Interviewer: The target is a leucine-rich repeat domain-containing protein from Bacillota, and the binder is a small protein of 89 residues.
Target sequence: MEETKREVLDVKDGNISKLNVSRGEDLAELYAQNNMLQELDLSANKKLKILECSGNPLRFIKAAAPGSDGMTLISLEAGRGGYVSLKLAPGVQQYNAEPDEGFEFDGWYDELGDRLCKDPVWNDTCGAGRTIVAWFRSK
Starting binder sequence: QPETPEQRAVREERERLAAAFLAGEAGPYPADIDEDEKLRELLKYALVETGASRAERRRFLLALFEALEEQGRLPAQFREQFERVRRER

The two are predicted to dock like this:
């Protein structure tokens, strides 16, 4: 199957440290759980509807919001002391924060430091076009 | 709206920390992390733990990022934040 025609990519439980899917214009579902990814840029995958990327040391994720036809980008970032993941499904835009040992989750913040949510698992219904940062603090 | 002495002290500290970062000096972050992480920690300290208004925080971030851009030191990952903040008003 040619890379540009692929609709489903399942690479979970690999030892992948980089994943370049920028040519996957038809990609609709991505399963990338349990790898070694530090960043994930899905801004070119405008048809993406399902994303699983938990279990990675991710500090930066960019993706199109579900139902936006690729027009609206989510930028999700982790501050020092933890990692983030993004789950996408129909009607789902969920941010997950995982603190490192010795750290605890502080909150989700916008690009100017206003706190948006205190829960490390946050189902965002109005996050179109945002940069969102997970901050952590030492115990 | 007059700035209180406490507000002035907080603002001056933010400005001092930004100047120190631009000069490559120590700040409220571990010395042994990379510059991108130091910038992120500076922003946490300066934006999240302050009593400044959103407008004041916006002016601070824009001034800092403009200076880093002029020095060729603005990391690509911060470009989106810079553009969103610039367009907010």
């Amino acid at each position: 199957m040619e890379e540009t025609k692929r609709e489903v990519l399942d690479v979970k439980d690999g030892n992948i440290s980089k994943l370049n899917v920028s040519r996957g214009e038809d990609l609709a579902e991505l399963y990338a759980q349990n790898n070694m990814l530090q960043e994930l840029d899905l801004s070119a995958n405008k048809k993406l509807k399902i994303l699983e990327c938990s279990g990675n040391p991710l500090r930066f994720i960019k993706a199109a919001a579900p139902g936006s036809d690729g027009m609206t980008l989510i930028s999700l970032e982790a501050g020092r002391g933890g990692y983030v993941s993004l789950k996408l499904a129909p009607g789902v835009q969920q941010y997950n924060a995982e603190p490192d040992e010795g750290f605890e989750f502080d909150g989700w913040y916008d690009e100017l430091g206003d706190r948006l949510c205190k829960d490390p698992v946050w189902n965002d219904t109005c996050g179109a076009g945002r940069t969102i940062v997970a901050w952590f603090r030492s115990k | 709206q007059p700035e209180t002495p406490e507000q002035r002290a907080v603002r001056e500290e933010r400005e001092r920390l930004a100047a120190a970062f631009l000069a490559g000096e120590a700040g409220p972050y571990p010395a042994d992390i990379d510059e991108d992480e130091k910038l992120r920690e500076l922003l946490k300290y300066a934006l999240v733990e302050t009593g400044a208004s959103r407008a004041e925080r916006r002016r601070f971030l824009l001034a800092l990022f403009e200076a880093l851009e002029e020095q060729g030191r603005l990391p690509a990952q911060f470009r989106e934040q810079f553009e969103r903040v610039r367009r907010e008003r």

Designer: The structures and effects we discuss are all computed by a prediction model, and real binding may not follow them.

Interviewer: Step 1 is E80Y, on the binder's helix 4. Glu80 forms a salt bridge with the target's Lys62. Quick sanity check on E80Y: predicted gain, loss, or wash?

Designer: Predicted gain, so E80Y is carried into the working design. Tyr80 gives up the salt bridge, rests against the target's Leu73, Ser75 and Arg130, and hydrogen-bonds to the backbone of Leu73. A likely reason is that a large aromatic ring covers more of this strand surface than a single charge pair does.

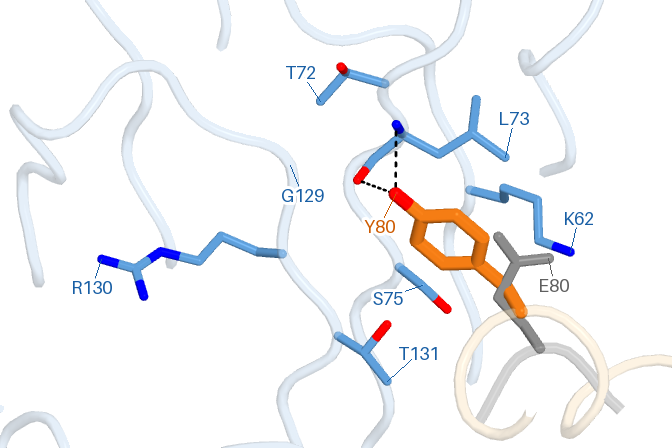
Close-up of E80Y, with the old side chain in gray, the new one in orange and target residues including Lys62, Leu73, Ser75 and Arg130 in blue. In every panel, a dashed line is a polar contact in that particular model; some don't hold up in repeat predictions, and the text doesn't count them.

Interviewer: Step 2 is K44G + R54F. Lys44, on helix 2, lies against the target's Trp135 and hydrogen-bonds to the backbone of Phe136. Arg54, on helix 3, forms salt bridges with Asp110 and Asp114 and touches Leu112. Is the pair deleterious to predicted binding?

Designer: Yes, deleterious, and by a wide margin in the prediction. The working design stays as it is. The model no longer places the binder with any confidence, so there are no new contacts to read. Both mutations remove a positive charge, and Phe54 cannot pair with the two aspartates, which probably hurts. The two effects can't be separated here.

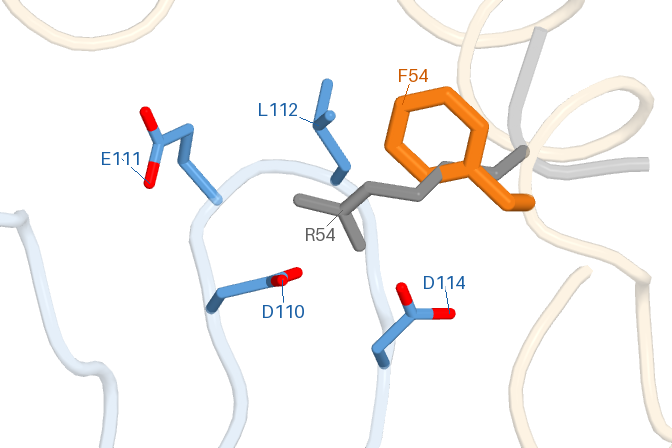
Close-up of R54F, with the target's Asp110, Glu111, Leu112 and Asp114.

Interviewer: Step 3 is E41D + R54L. Glu41, on helix 2, lies against the target's Arg80, and Arg54 has the contacts we just covered. I would appreciate it if you could let me know whether this double substitution tends to improve or spoil predicted binding.

Designer: It tends to spoil it, with a large predicted loss, and the working design is unchanged. Again the model finds no dependable placement. Leu54 is greasy but uncharged, so it can't answer Asp110 and Asp114. That is a plausible cause, though E41D came along and its share is unknown.

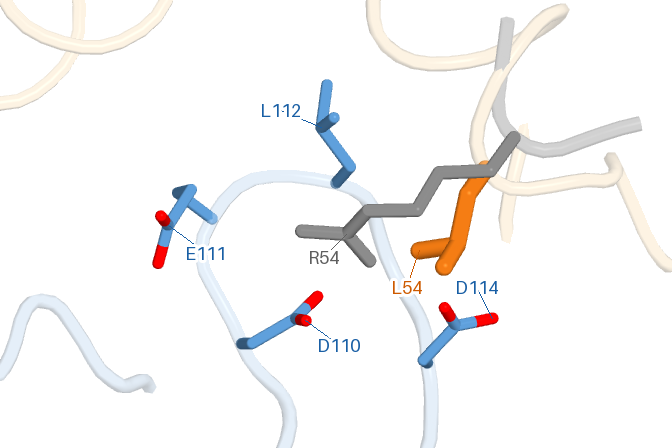
Close-up of R54L, the variant laid onto the earlier design's pose, with the target's Asp110, Glu111, Leu112 and Asp114.

Interviewer: Step 4 is R57I, alone. Arg57, on helix 3, hydrogen-bonds to the backbone of the target's Leu112 and forms a salt bridge with Asp114. How should the R57I variant be ranked against the working design in predicted binding?

Designer: Far below it, so Arg57 stays. The predicted complex loses its definition, leaving no contacts to describe for Ile57. Isoleucine can neither hydrogen-bond through its side chain nor pair with an aspartate, which likely explains the loss. Here the mutation stands alone, so the result does belong to position 57.

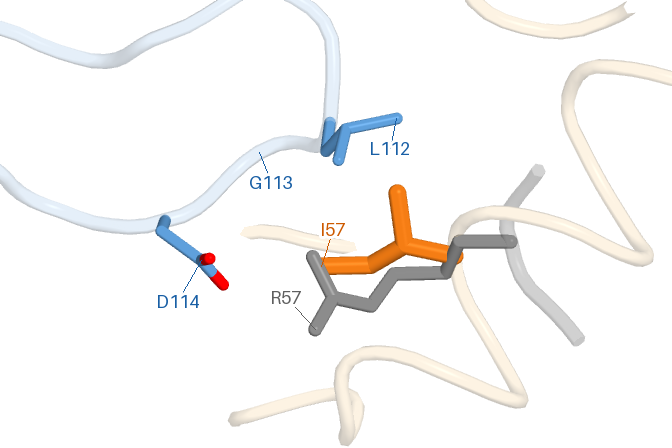
Close-up of R57I, with the target's Leu112, Gly113 and Asp114.

Interviewer: Step 5 is F78Y + E88D. Phe78, on helix 4, only grazes the target's Glu77. Glu88, in a loop near the binder's end, sits close to Glu111, a like charge. Quick sanity check on F78Y + E88D: predicted gain, loss, or wash?

Designer: Predicted loss, a plain one, and the working design holds. The contacts hardly change: Tyr78 still grazes Glu77, and Asp88 still faces Glu111 with the same charge. Nothing in them explains the drop, and the pair can't be untangled.

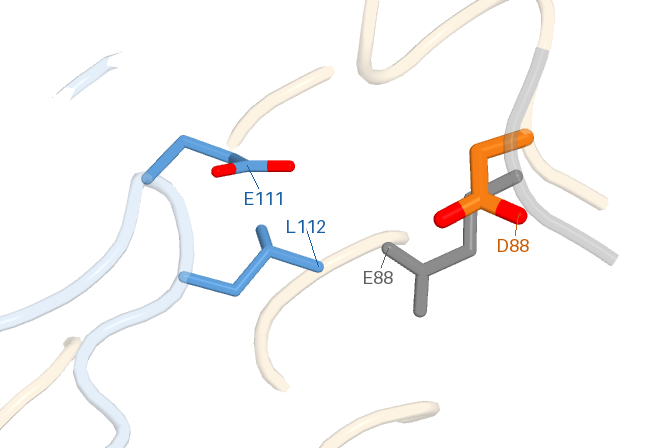
Close-up of E88D, with the target's Glu111 and Leu112.

Interviewer: Step 6 is R54N + V85D. Arg54 pairs with the target's Asp110 and Asp114 and touches Leu112. Val85, on helix 4, rests against Glu111 and Leu112. Is this pair deleterious to predicted binding?

Designer: Yes, deleterious, with a large predicted loss. The working design is kept. The model gives no reliable arrangement of the two chains. Asn54 is polar but neutral, and Asp85 brings a negative charge towards Glu111, so either change could plausibly hurt. The prediction doesn't say which matters more.

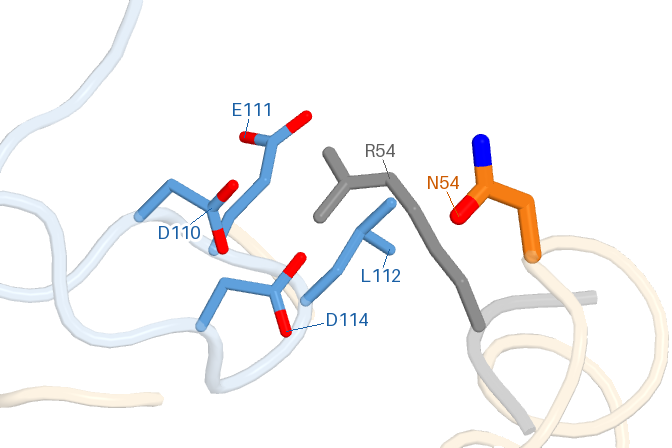
Close-up of R54N, with the target's Asp110, Glu111, Leu112 and Asp114.

Interviewer: Step 7 is E37A. Glu37, on helix 2, forms a salt bridge with the target's Arg59. I would appreciate it if you could let me know whether E37A tends to improve or spoil predicted binding.

Designer: It tends to spoil it, and the predicted loss is large for one small mutation. Glu37 remains in the working design. The binder's placement becomes too uncertain to read. Alanine has no charge to offer Arg59, and losing that salt bridge is the likely reason.

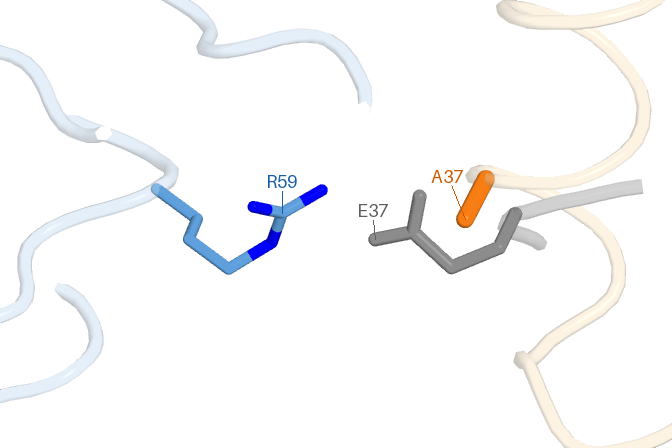
Close-up of E37A, with the target's Arg59.

Interviewer: Step 8 is K44A + Q81S. Lys44 lies against the target's Trp135 and hydrogen-bonds to the backbone of Phe136. Gln81, on helix 4, hydrogen-bonds to the backbone of Glu111 and touches Glu111 and Thr131. How should this variant be ranked against the working design in predicted binding?

Designer: Far below it, and the working design carries on unchanged. The model loses its grip on the complex once more. Both replacements are much shorter, so they probably can't reach what the old side chains reached. How the blame divides between them is open.

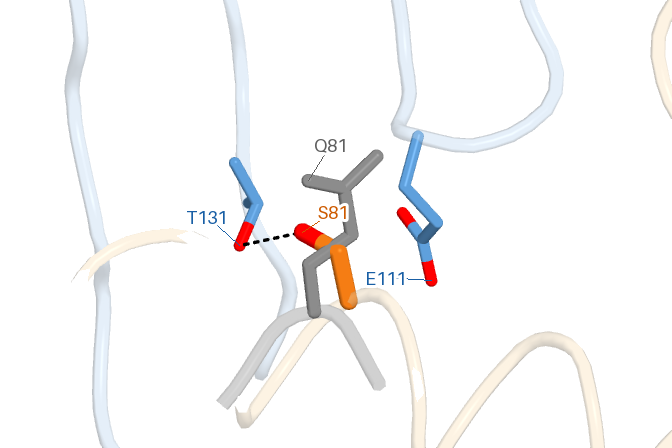
Close-up of Q81S, with the target's Glu111 and Thr131.

Interviewer: Step 9 is E37D + Y80P. Glu37 pairs with the target's Arg59. Tyr80 touches Leu73, Ser75 and Arg130 and hydrogen-bonds to the backbone of Leu73. Quick sanity check on E37D + Y80P: predicted gain, loss, or wash?

Designer: Predicted wash, so the pair is not carried forward. Asp37 keeps the salt bridge with Arg59 and also touches Arg80, which fits its having the same charge as glutamate. Pro80 loses the hydrogen bond and rests against Phe60 and Ser75. Elsewhere, Lys44 pairs with Asp106 and Arg54 with Glu111, which may offset that loss.

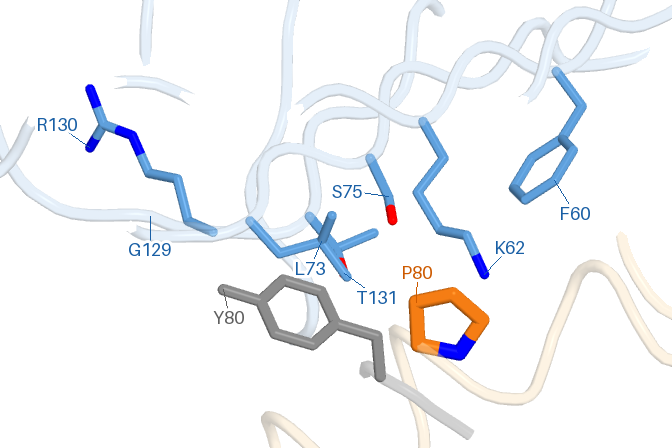
Close-up of Y80P, with target residues including Phe60, Leu73, Ser75 and Arg130.

Interviewer: Step 10 is R57P + R84N. Arg57 hydrogen-bonds to the backbone of the target's Leu112 and pairs with Asp114. Arg84, on helix 4, touches Gly129 and hydrogen-bonds to its backbone. Is the pair deleterious to predicted binding?

Designer: Yes, deleterious, again by a large predicted margin, and both arginines stay in the working design. No trustworthy pose comes out. Proline removes the charge facing Asp114 and tends to disturb a helix, so R57P is a reasonable suspect. R84N may contribute too.

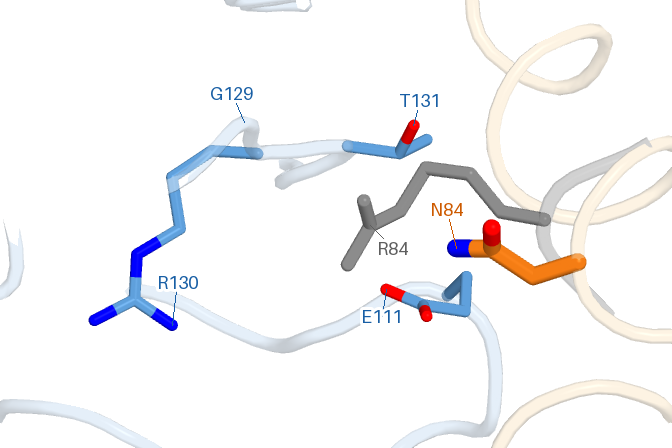
Close-up of R84N, the variant laid onto the earlier design's pose, with the target's Glu111, Gly129, Arg130 and Thr131.

Interviewer: Step 11 is A9R. Ala9, on helix 1, has no steady contact with the target. I would appreciate it if you could let me know whether A9R tends to improve or spoil predicted binding.

Designer: It seems to do neither, so Ala9 stays in the working design. Arg9 makes no steady contact either. The position appears to lie outside the interface, which would explain why even a large, charged side chain makes no predicted difference.

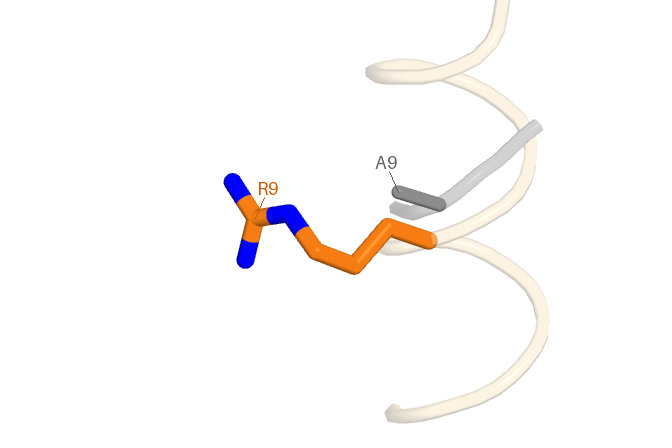
Close-up of A9R, with no target residue close enough to be drawn.

Interviewer: Step 12 is R57M. Arg57 has the same two partners as before, the backbone of the target's Leu112 and the charge of Asp114. How should the R57M variant be ranked against the working design in predicted binding?

Designer: Far below it, and Arg57 is kept. The modelled complex is again too uncertain to interpret. Methionine is long and flexible but uncharged, so length alone doesn't seem to be enough. The missing positive charge is the likelier problem.

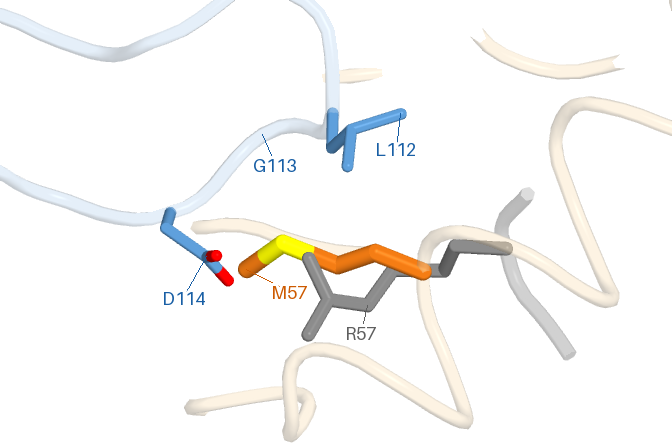
Close-up of R57M, with the target's Leu112, Gly113 and Asp114.

Interviewer: Step 13 is E41D + Q81W. Glu41 lies against the target's Arg80. Gln81 touches Glu111 and Thr131 and hydrogen-bonds to the backbone of Glu111. Quick sanity check on E41D + Q81W: predicted gain, loss, or wash?

Designer: Predicted gain, and both mutations join the working design. Trp81 keeps the hydrogen bond and now touches Glu77, Glu111, Thr131, Val133 and Trp135. Asp41 forms a salt bridge with Arg80. The broad aromatic side chain probably helps by covering more surface, but the mutations arrive together and share the credit.

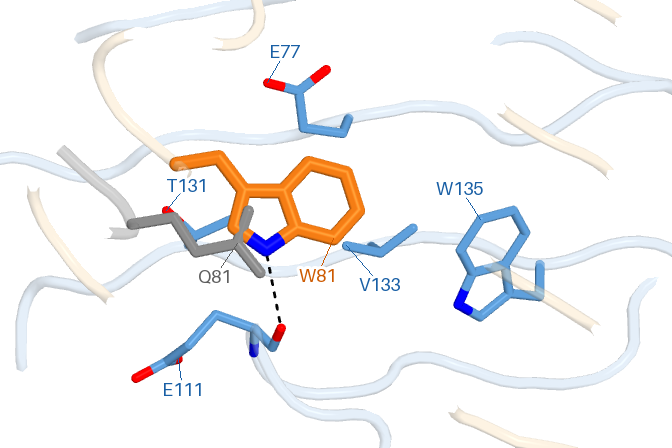
Close-up of Q81W, with the target's Glu77, Glu111, Thr131, Val133 and Trp135.

Interviewer: Step 14 is D41R, which revisits that position. Asp41 touches the target's Arg80 and forms a salt bridge with it. Is D41R deleterious to predicted binding?

Designer: Yes, deleterious, a plain predicted loss, so Asp41 stays. Arg41 still touches Arg80, but now two positive charges face each other, which is the likely reason. Nearby, Ile33 and Glu37 also lose their contact with Arg80.

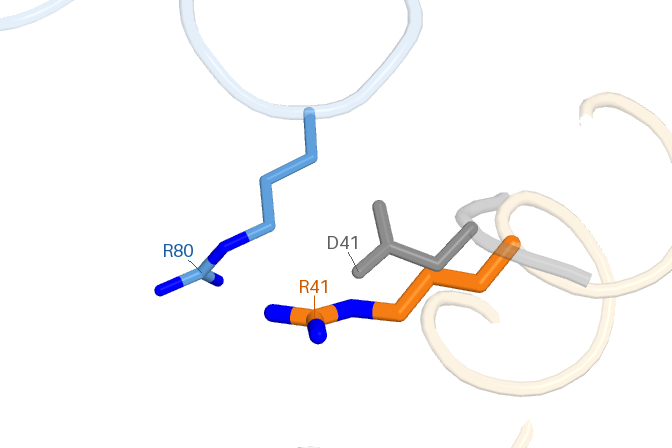
Close-up of D41R, with the target's Arg80.

Interviewer: Step 15 is L43R. Leu43, on helix 2, rests against the target's Trp135. I would appreciate it if you could let me know whether L43R tends to improve or spoil predicted binding.

Designer: It tends to spoil it, plainly, and Leu43 remains in the working design. Arg43 does gain a salt bridge with Glu77, but the contact with Trp135 goes, and so does the salt bridge between Lys44 and Asp106. One new charge pair probably doesn't repay those losses.

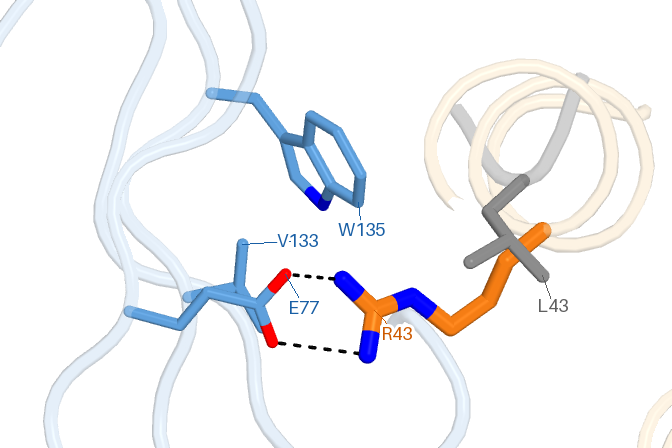
Close-up of L43R, with the target's Glu77, Val133 and Trp135.

Interviewer: Step 16 is R57Y. Arg57 touches the target's Leu112, hydrogen-bonds to its backbone and pairs with Asp114. How should the R57Y variant be ranked against the working design in predicted binding?

Designer: Far below it, so Arg57 is retained. This time there are contacts to read: Tyr57 touches Leu112 and Gly113, but the hydrogen bond and the salt bridge are gone. An aromatic ring can fill the space, yet it can't supply the positive charge, which fits the large predicted loss.

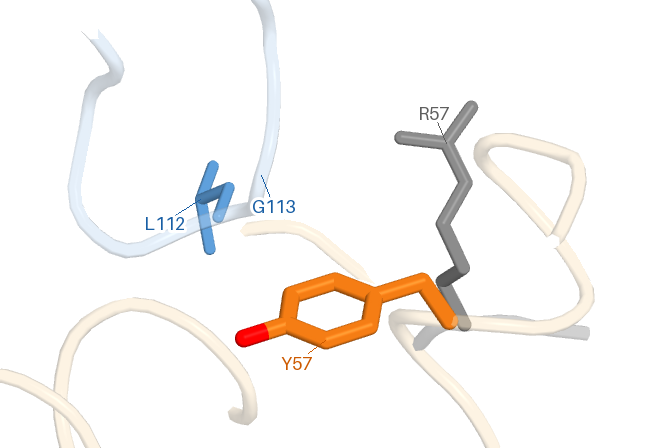
Close-up of R57Y, the old binder laid onto the new pose, with the target's Leu112 and Gly113.

Interviewer: Step 17 is L47V. Leu47, on helix 2, sits loosely near the target's Glu111, Leu112 and Gly113. Quick sanity check on L47V: predicted gain, loss, or wash?

Designer: Predicted loss, a plain one, and Leu47 stays in the working design. Val47 touches only Gly113. Valine is the smaller side chain, so it may fill this spot less well, but the change in contacts is modest and the explanation is tentative.

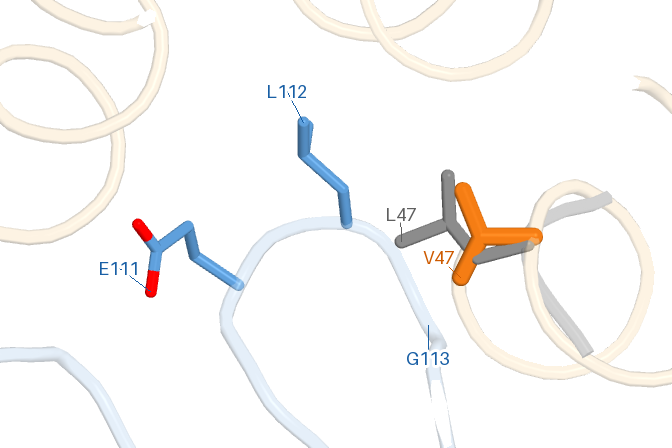
Close-up of L47V, with the target's Glu111, Leu112 and Gly113.

Interviewer: Step 18 is Y80H. Tyr80 now rests against the target's Lys62, Leu73 and Ser75. Is Y80H deleterious to predicted binding?

Designer: No, it is neutral in the prediction, and the working design keeps Tyr80. His80 touches the same three residues and adds a hydrogen bond to Ser75. Histidine is also a polar aromatic, which probably explains why it stands in so evenly.

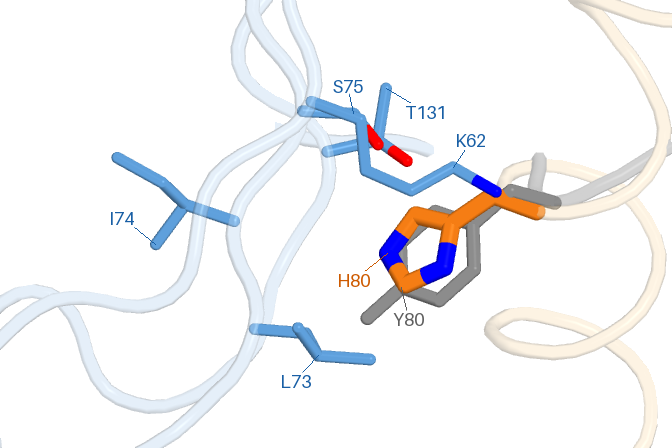
Close-up of Y80H, with target residues including Lys62, Leu73 and Ser75.

Interviewer: Step 19 is L43Y + V85Y. Leu43 rests against the target's Trp135, and Val85 against Glu111 and Leu112. I would appreciate it if you could let me know whether this pair tends to improve or spoil predicted binding.

Designer: It tends to spoil it, with a large predicted loss, and neither mutation is taken up. Tyr85 touches Glu111 and Leu112 and hydrogen-bonds to Glu111. Tyr43 leaves Trp135 for Glu111, while Tyr80 loses Leu73 and Ser75. Two bulkier side chains may be upsetting a close fit, though their effects can't be told apart.

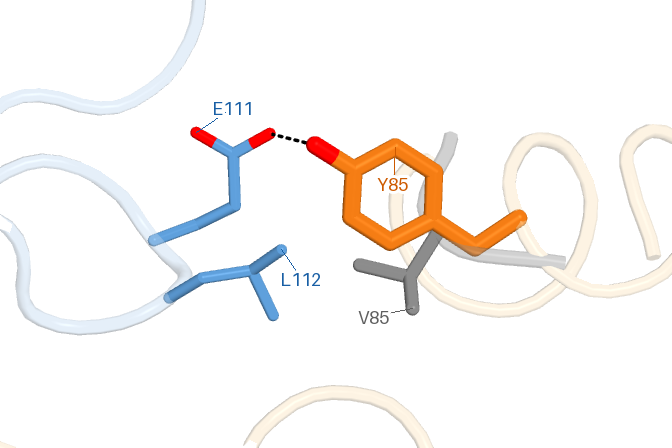
Close-up of V85Y, the old binder laid onto the new pose, with the target's Glu111 and Leu112.

Interviewer: Which design stands as the overall best, then?

Designer: The one from step 13, which is the starting binder with E80Y, E41D and Q81W. It is predicted to bind better than the start.
Final binder sequence: QPETPEQRAVREERERLAAAFLAGEAGPYPADIDEDEKLRDLLKYALVETGASRAERRRFLLALFEALEEQGRLPAQFRYWFERVRRER

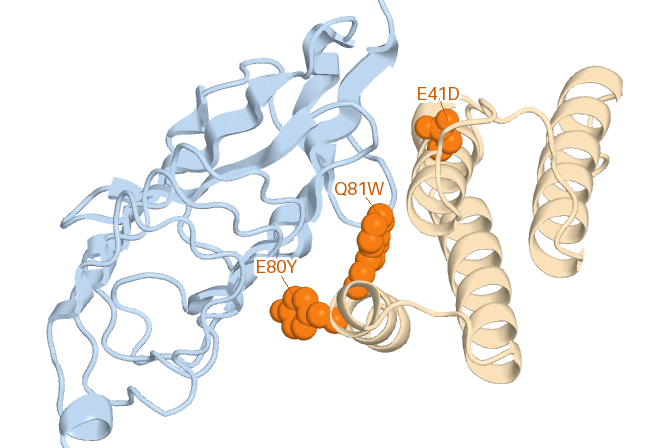
The whole final complex, with the target in pale blue, the binder in pale orange and the side chains that differ from the start as orange spheres.

Interviewer: What does this target want from a binder?

Designer: The predictions favor positive charge on helix 3, facing the target's acidic stretch from Asp110 to Asp114. Arg57 is the clearest case: isoleucine, methionine and tyrosine each fail badly there on their own, and proline fails in a pair. Arg54 looks similar, but phenylalanine, leucine and asparagine were all tried there alongside other mutations.

On helix 2, they favor negative charge facing Arg59 and Arg80. Removing it from position 37 is costly, while aspartate there appears tolerated within a neutral pair. At position 41, aspartate belongs to a winning pair and arginine is worse. Leucine is favored at 43, by Trp135, and at 47. Lys44 is probably worth keeping, though it was only changed in pairs.

On helix 4, position 80 favors tyrosine over glutamate, with histidine about level and proline level in a pair. Tryptophan looks promising at 81, with its credit shared. Val85 and Arg84 are safer left alone, on evidence that again comes only from pairs.

What to avoid is a positive charge set against Arg80, or the loss of a charge that already has a partner. A new salt bridge isn't automatically a bargain either: L43R gains one and still ranks lower.